# Tuning a minibinder against a bacterial SDR family oxidoreductase

A tyrosine ring stands out on one helix of this target, a bacterial SDR family oxidoreductase, close to a strand of mostly aliphatic residues. An 84-residue minibinder is modelled against that surface. Both the complexes and the binding outcomes described here are computed, not measured.

Target: MTKALLPHLSKGAVIINSTSVTAYKGSEQLLDYSATKGALVAFTRSLSQNLVEKGIRVNAVAPGPVWTPLIPSSFDAEKVSHFGDQVPMKRAGQPYEIAGAYLYLASDESSYMTGQVLHPNGGVIVNS

Starting binder: QRYIIFFVSKEEAEEIAEAIARRLREYFGLSREVKIAESIEEARRYPVDTLVLIFDKDEGEIRMIIRRRRGGSVDEIEFILFAQ

The two are predicted to dock like this:
Amino acid sequence: MTKALLPHLSKGAVIINSTSVTAYKGSEQLLDYSATKGALVAFTRSLSQNLVEKGIRVNAVAPGPVWTPLIPSSFDAEKVSHFGDQVPMKRAGQPYEIAGAYLYLASDESSYMTGQVLHPNGGVIVNS
Amino acid sequence: QRYIIFFVSKEEAEEIAEAIARRLREYFGLSREVKIAESIEEARRYPVDTLVLIFDKDEGEIRMIIRRRRGGSVDEIEFILFAQ
């Protein structure tokens, strides 16, 4: 997707890569989260290096569990009742609690940031 | 003229798009409420200084646009939240 759009990007563009962990599946979701995060970090770093001389910043958001309409429609009542219990804050975040990360990375407030990842994830400690 | 590309799943982009749009409305100081459209053509029918969130089913894309008056011309800022 992003690669197909690269020839059409103008100077000053900002790319924000995102992946979600709202589809947690018990303890296996933590392993999937780590692998997905690793891929996101590597892609974000590589793309940022390729685009920096064009004035295009590339960053990422890696949210933790987020309350969305898909959660109650995708899981039974037992799983819904525990959604978010695995993060230190012991709750899922709300969309407004995640949206600020995208705003910050899209705006000039983050003009010195490229190749970086923000982790609005309820306190899960992430190295690099 | 600034293009922002999000790599999110379509479902998750749909779920957080309105929250992002509201925060961007505040950032740009727009007095009009966020509007929702199904195409860029529909979106451009709203007045300038309206942030329009577009769920384009035909292209499978999620975008936002803001048309802003700059002196005697209208500039367009486009955000891409999901594209296939």

The binder's first strand pairs with the target strand from Val14 to Ser18. Its first helix lies across target Pro95, Ala99, Leu103 and that tyrosine, Tyr102. Every substitution is in the binder, and each variant is compared with the working design, the best one so far.

## Variant 1

The combination p.Phe7Thr/p.Glu15Phe/p.Ile16Leu is predicted to boost binding. Binder Thr7 keeps the strand pairing and trades phenylalanine's packing for a hydrogen bond to target Asn17. On the helix, Phe15 loses glutamate's hydrogen bonds to the target's Thr68–Leu70 loop and only grazes Pro69, while Leu16 still meets target Tyr102. The new polar contact may help, though no substitution is isolated. All three enter the working design.

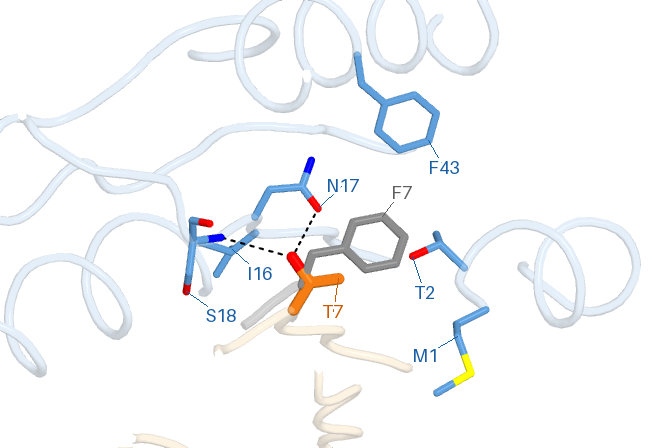
Binder p.Phe7Thr beside target Asn17 and Phe43, with the old side chain gray, the new one orange and target residues blue. Dashes in these pictures mark polar contacts in a single prediction; the description keeps to bonds found in a majority of the models.

## Variant 2

With p.Phe6Asp/p.Val8Ala/p.Glu11Ile/p.Arg23Leu, the design ranks far worse. No reliable complex emerges, so the new contacts are unknown. Binder Phe6 had rested against target Ile16 and Tyr102, and a charged aspartate is plausibly a poor fit for that greasy patch.

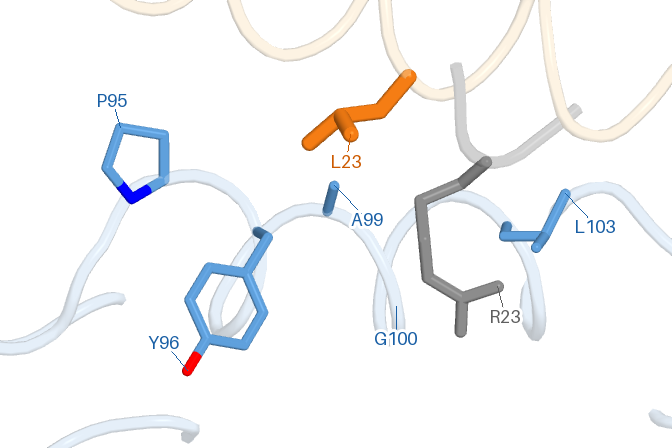
Binder p.Arg23Leu with target Tyr96, Ala99 and Leu103.

## Variant 3

Introducing p.Ala19Ser/p.Tyr27Gln/p.Gln84His is predicted to weaken binding sharply. Binder Ser19 still sits on target Pro95, and terminal His84 brushes target Leu40. Gln27 keeps little of the tyrosine's contact with target Leu103 and Ser107, so reduced cover of that helix may contribute.

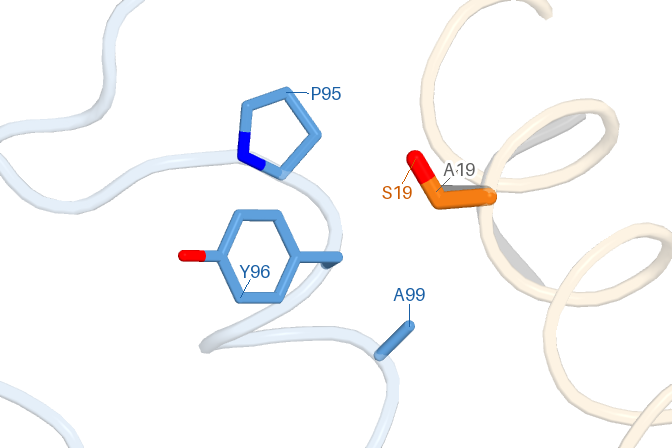
Binder p.Ala19Ser near target Pro95, Tyr96 and Ala99.

## Variant 4

The set p.Glu12Asn/p.Phe15Val/p.Arg23Ala is predicted to be strongly deleterious. Binder Asn12 gains target Val21, and Val15 gains packing on target Pro69 and Pro95. Ala23, however, scarcely reaches target Leu103, where arginine had rested. Losing that long side chain may outweigh the additions.

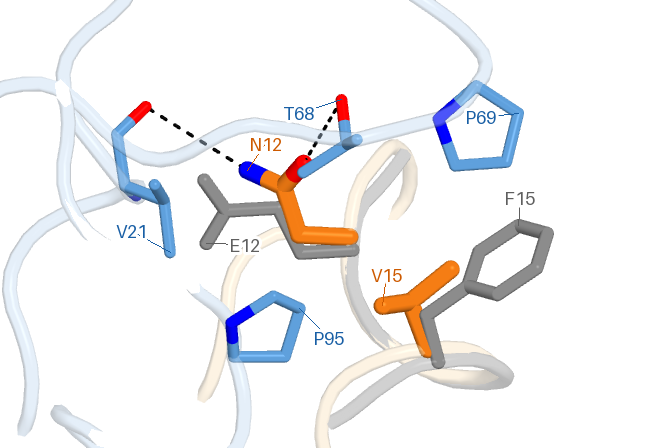
Binder p.Phe15Val and p.Glu12Asn with target Val21, Pro69 and Pro95.

## Variant 5

Next, p.Phe15Leu/p.Ala19Asp/p.Tyr27Val/p.Ile80Ala is predicted to diminish binding greatly. The pose is too uncertain to read. Binder Ala19, Tyr27 and Ile80 had lain against target Pro95, Leu103 and Leu5 respectively, so adding charge at the first and shortening the others could disrupt several nonpolar contacts at once.

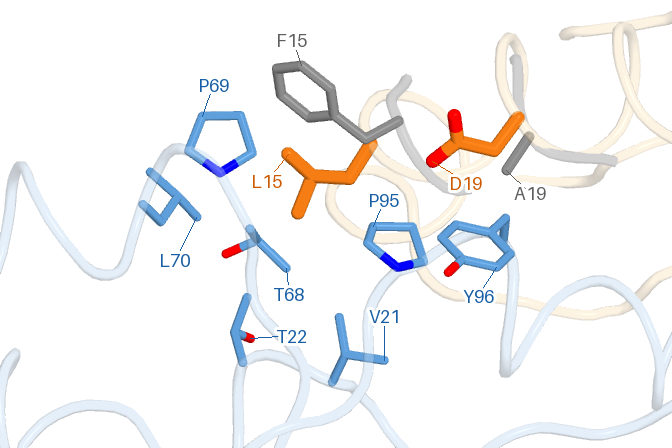
Binder p.Phe15Leu and p.Ala19Asp with target Pro69, Leu70 and Pro95.

## Variant 6

The variant p.Tyr3Ala/p.Phe6Val/p.Val8Ile/p.Leu24Asn ranks worse. The strand pairing slips: binder Val6 now makes backbone bonds to target Ile16 and Ser18 instead of packing against Tyr102. Binder Ile5 leaves target Leu5 and Leu9, and binder Asn24 loses target Leu103. Backbone bonds alone apparently do not compensate for displaced side chains.

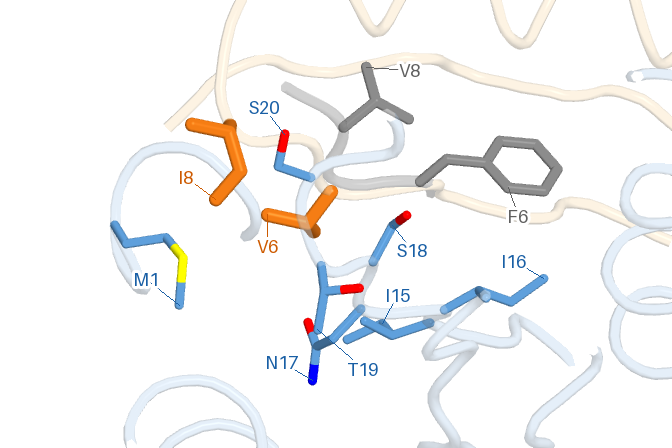
Binder p.Phe6Val and p.Val8Ile along target Ile16, Ser18 and Ser20.

## Variant 7

Combining p.Phe15Leu/p.Arg23Lys/p.Phe82Tyr is predicted to weaken binding substantially. Binder Leu15 packs on target Thr68 and Pro69, Tyr82 reaches target Leu5, and Lys23 trades target Leu103 for Tyr96, Ala99 and Gly100. The pose moves, again pulling binder Ile5 off the target's Leu5 and Leu9, a possible cost.

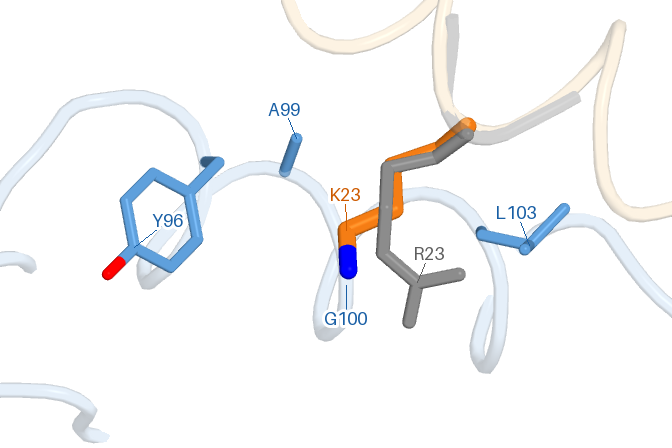
Binder p.Arg23Lys with target Tyr96, Ala99, Gly100 and Leu103.

## Variant 8

At the binder's C terminus, p.Ala83Pro/p.Gln84Asn ranks much worse. Pro83 settles against target Met1, while Asn84 finds no stable partner. The binder shifts, its Ile4 losing target Ala106 and its Ile5 losing both target leucines. Proline restricts the backbone and cannot donate a hydrogen bond, which might disturb the last strand.

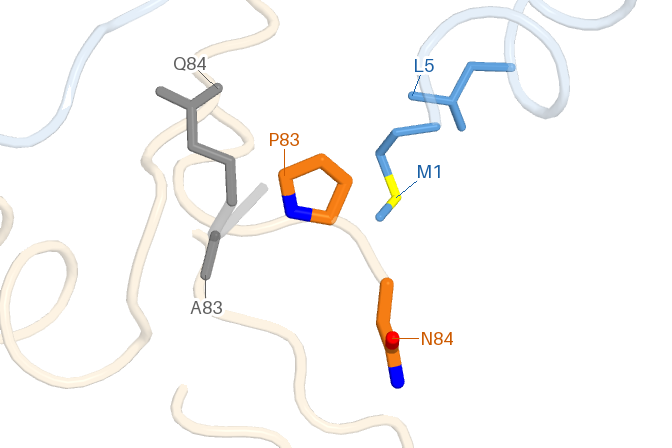
Binder p.Ala83Pro and p.Gln84Asn near target Met1 and Leu5, with the old binder laid onto the new pose.

## Variant 9

For p.Gln1Tyr/p.Ile4Met/p.Phe15Arg/p.Ile80Glu, the predicted effect is severely deleterious. No dependable pose is found. Binder Ile4 had contacted target Val14 and Ala106, and binder Ile80 target Leu5. Flexible methionine and charged glutamate may suit those nonpolar spots poorly.

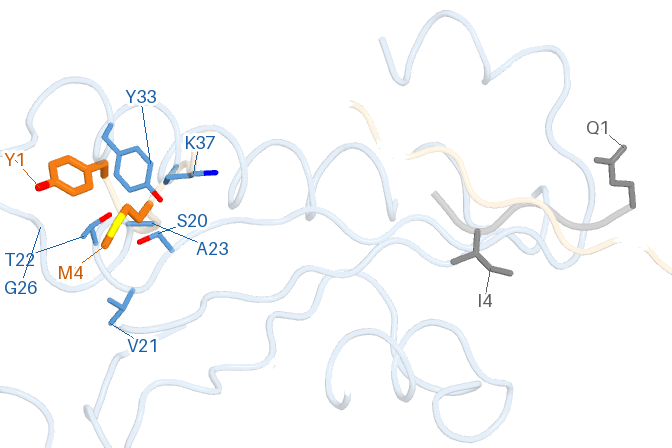
Binder p.Ile4Met and p.Gln1Tyr, laid onto the earlier design's pose, with target Ser20, Tyr33 and Lys37.

## Variant 10

Making p.Arg2Phe/p.Glu11Phe/p.Ala19Asn/p.Ile80Thr is predicted to diminish binding markedly. Binder Phe11 adds contact with target Pro69, but Phe2 only skims target Ala106. Asn19 loosens from target Pro95, and Thr80 loses target Leu5. Polar groups seem poor replacements at those last two positions.

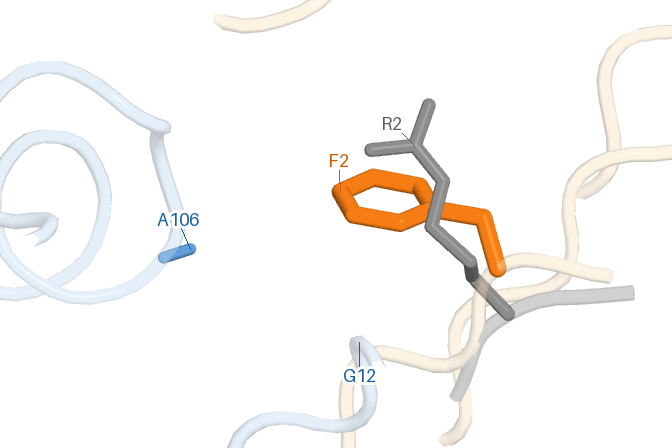
Binder p.Arg2Phe with target Gly12 and Ala106.

## Variant 11

The design carrying p.Phe15Leu/p.Arg23Glu/p.Glu33Pro/p.Phe82Gln ranks far worse. Binder Leu15 lies on target Thr68 and Pro69, and Glu23 on target Ala99 and Leu103. Gln82 makes only glancing contact, and Pro33 none that lasts. Binder Thr7 loses its bond to target Asn17. That loss or the charge reversal could matter, but the contacts do not settle it.

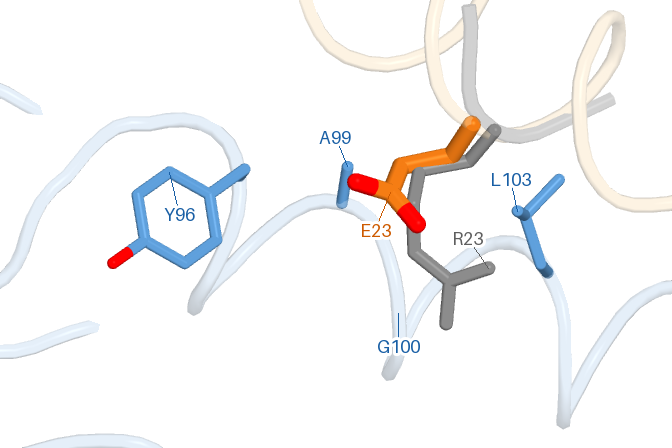
Binder p.Arg23Glu beside target Tyr96, Ala99 and Leu103.

## Variant 12

Together, p.Arg2Gln/p.Tyr3Met/p.Glu11Val/p.Phe15Trp are predicted to be roughly neutral. The strand slides, with binder Gln2 taking over the pairing with target Val14 and binder Ile5 leaving the target leucines. Meanwhile, binder Trp15 spreads across target Val66, Thr68 and Pro95, and binder Arg23 and Glu26 engage target Tyr96. Gains along the helix may offset the strand's losses. The working design is unchanged.

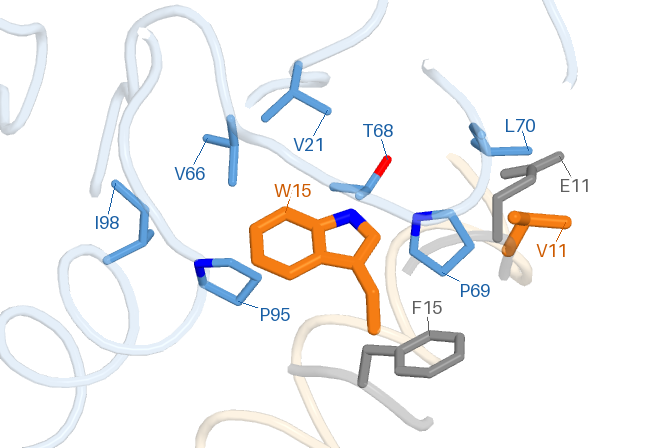
Binder p.Phe15Trp and p.Glu11Val with target Val66, Thr68, Leu70 and Pro95.

## Variant 13

The pair p.Phe6Ile/p.Phe82Gln is predicted to strengthen binding greatly. Binder Ile6 retains target Ile16 and Tyr102 with a smaller, β-branched side chain well suited to a strand. Gln82, where phenylalanine had no steady partner, rests on target Met1 and hydrogen-bonds to the backbone of target Thr2. Binder Phe79 also gains target Ala106.

A closer fit is a reasonable inference, although Gln82 also appeared in variant 11 and neither substitution is tested alone. Both are carried forward.

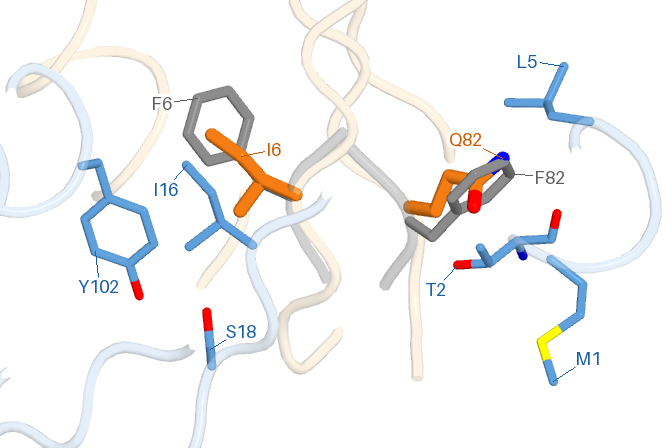
Binder p.Phe6Ile and p.Phe82Gln with target Met1, Thr2, Ile16 and Tyr102.

## Variant 14

Adding p.Arg2Glu/p.Glu11His/p.Ile20Ser/p.Gln84Glu is predicted to be highly deleterious. The complex cannot be placed with confidence. In the working design, binder Arg2 forms a salt bridge with target Asp108, Ile20 covers target Ala99 and Tyr102, and Gln84 bonds to target Ser18 and Lys37. Glu2 would likely repel the aspartate, and Ser20 would offer little hydrophobic surface.

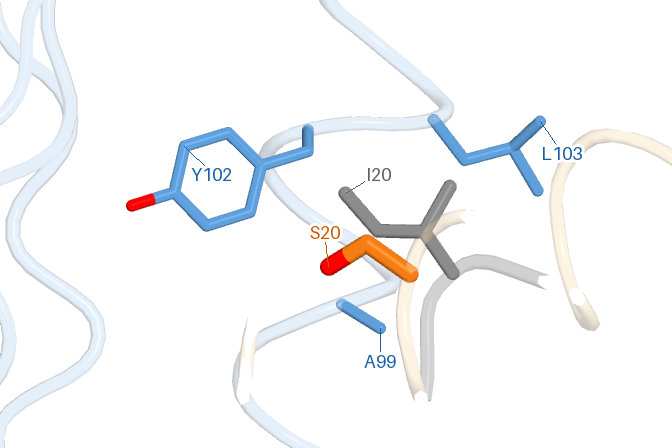
Binder p.Ile20Ser with target Ala99, Tyr102 and Leu103.

## Variant 15

With p.Ile5Val/p.Thr7Tyr/p.Phe15Tyr/p.Ala19Met, binding is predicted to weaken considerably. Binder Val5 loses target Ile15, and Tyr7 gives up the bond to target Asn17. Binder Phe15 had by now settled on target Thr68, Pro69 and Leu70, but tyrosine misses Leu70. Binder Met19 reaches target Ile98, yet its bulk may lift the helix, as binder Ile20 leaves target Ala99.

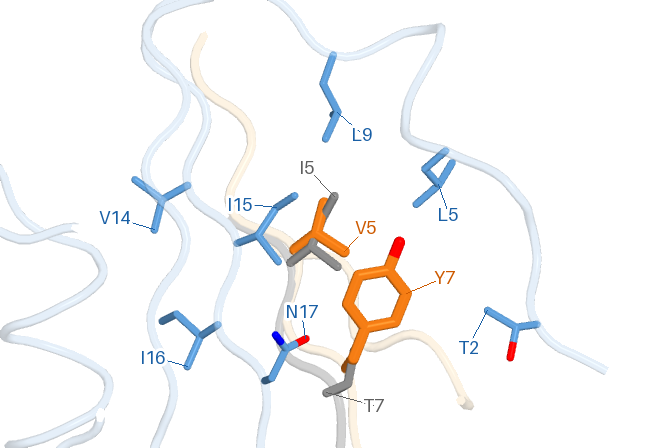
Binder p.Thr7Tyr and p.Ile5Val with target Leu5, Leu9, Ile15 and Asn17.

## Variant 16

The all-aromatic set p.Ile4Trp/p.Arg22Tyr/p.Arg23Tyr/p.Gln84Trp ranks much worse. The strand changes register, with binder Trp4 taking Ile5's place against target Leu5 and Leu9, and the salt bridge to target Asp108 disappears. Both new tyrosines pack on the target helix, but Tyr23 lacks arginine's bond to the backbone of target Tyr96. Binder Trp84 likewise exchanges hydrogen bonds for packing. Extra bulk seems a poor trade for these polar contacts.

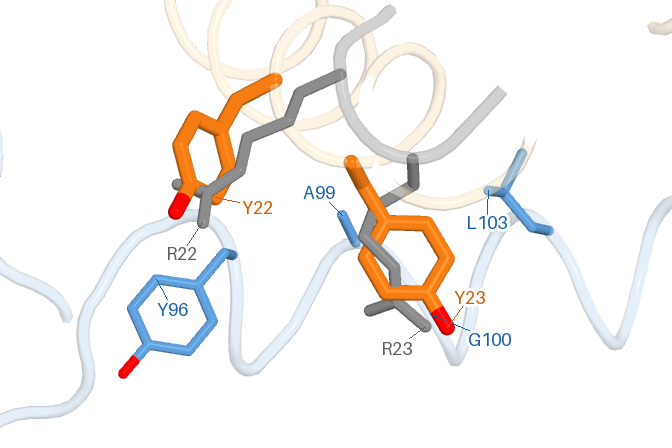
Binder p.Arg23Tyr and p.Arg22Tyr with target Tyr96, Ala99 and Leu103.

## Variant 17

The combination p.Tyr3Gln/p.Ile20Leu/p.Glu26Arg/p.Val48Leu is predicted to be beneficial. Binder Gln3 gives up packing on target Leu9 but preserves the backbone bond to target Val14. Binder Leu20 moves from target Ala99 and Tyr102 to Leu103, while binder Leu16 picks up Ala99. Arg26 hydrogen-bonds to target Tyr96, where glutamate had no steady contact, and Leu48 stays off the interface. Better seating of the helix may explain the gain. All four join the working design.

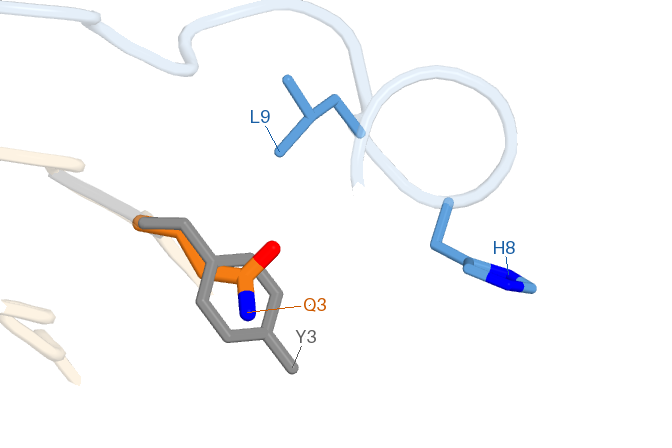
Binder p.Tyr3Gln near target His8 and Leu9.

## Variant 18

Applying p.Arg2Leu/p.Leu20Val/p.Leu24Val/p.Gln82Met is predicted to diminish binding sharply. Binder Leu2 cannot form the salt bridge to target Asp108. Val20 returns to target Ala99 and Tyr102, and Val24, like its predecessor, only grazes target Leu103. Binder Met82 packs on target Met1 and Leu5, while binder Ile5 loses Leu5. The missing charge and valine's poorer helix propensity are both plausible causes.

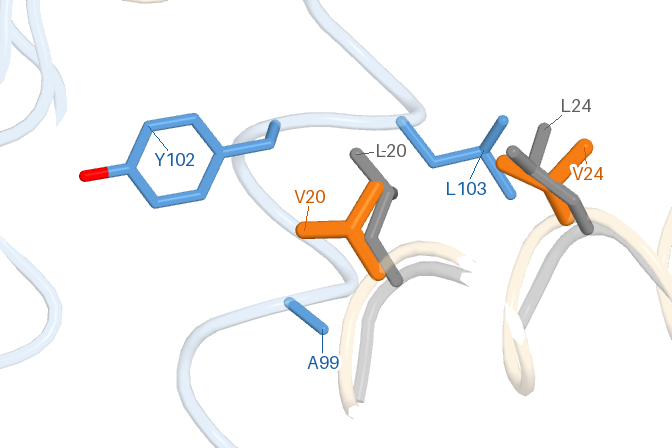
Binder p.Leu20Val and p.Leu24Val with target Ala99, Tyr102 and Leu103.

## What this target wants from a binder

The best design is variant 17, which accumulates the substitutions of variants 1, 13 and 17. It ranks far better than the start, with a confidently predicted interface.

Final binder: QRQIIITVSKEEAEFLAEALARRLRRYFGLSREVKIAESIEEARRYPLDTLVLIFDKDEGEIRMIIRRRRGGSVDEIEFILQAQ

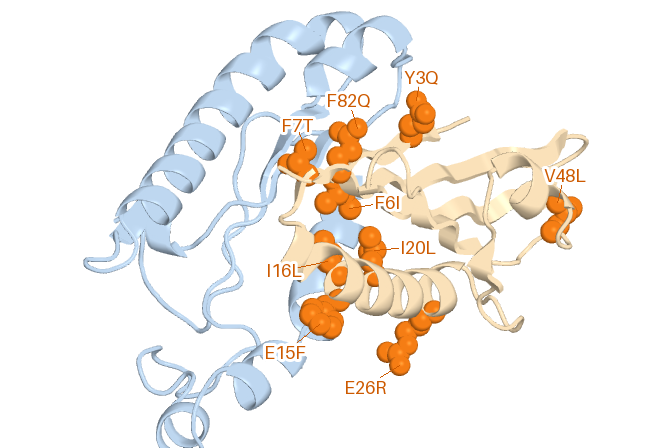
The final complex, with the target pale blue, the binder pale orange and side chains that differ from the start as orange spheres.

The predictions favor a binder strand paired in register with target Val14, Ile16 and Ser18. Isoleucines at binder positions 4, 5 and 6 supply its hydrophobic contacts, including target Ala106, Leu5, Leu9 and Tyr102. Polar residues flank them: binder Arg2 for target Asp108, Thr7 for target Asn17, and, from the C terminus, Gln84 for target Ser18 and Lys37.

On the binder helix, they favor a large nonpolar residue at 15 for the target's Thr68–Leu70 loop, small Ala19 against target Pro95, and Leu16, Leu20 and Tyr27 over target Ala99, Tyr102 and Leu103. Binder arginines at 22, 23 and 26 gather around target Tyr96.

The predictions disfavor charged or polar replacements at binder positions 6, 19, 20 and 80, removal of Arg23, and most changes that pull Ile5 off the target leucines. Since substitutions always came in groups, these preferences are inferences from the overall pattern.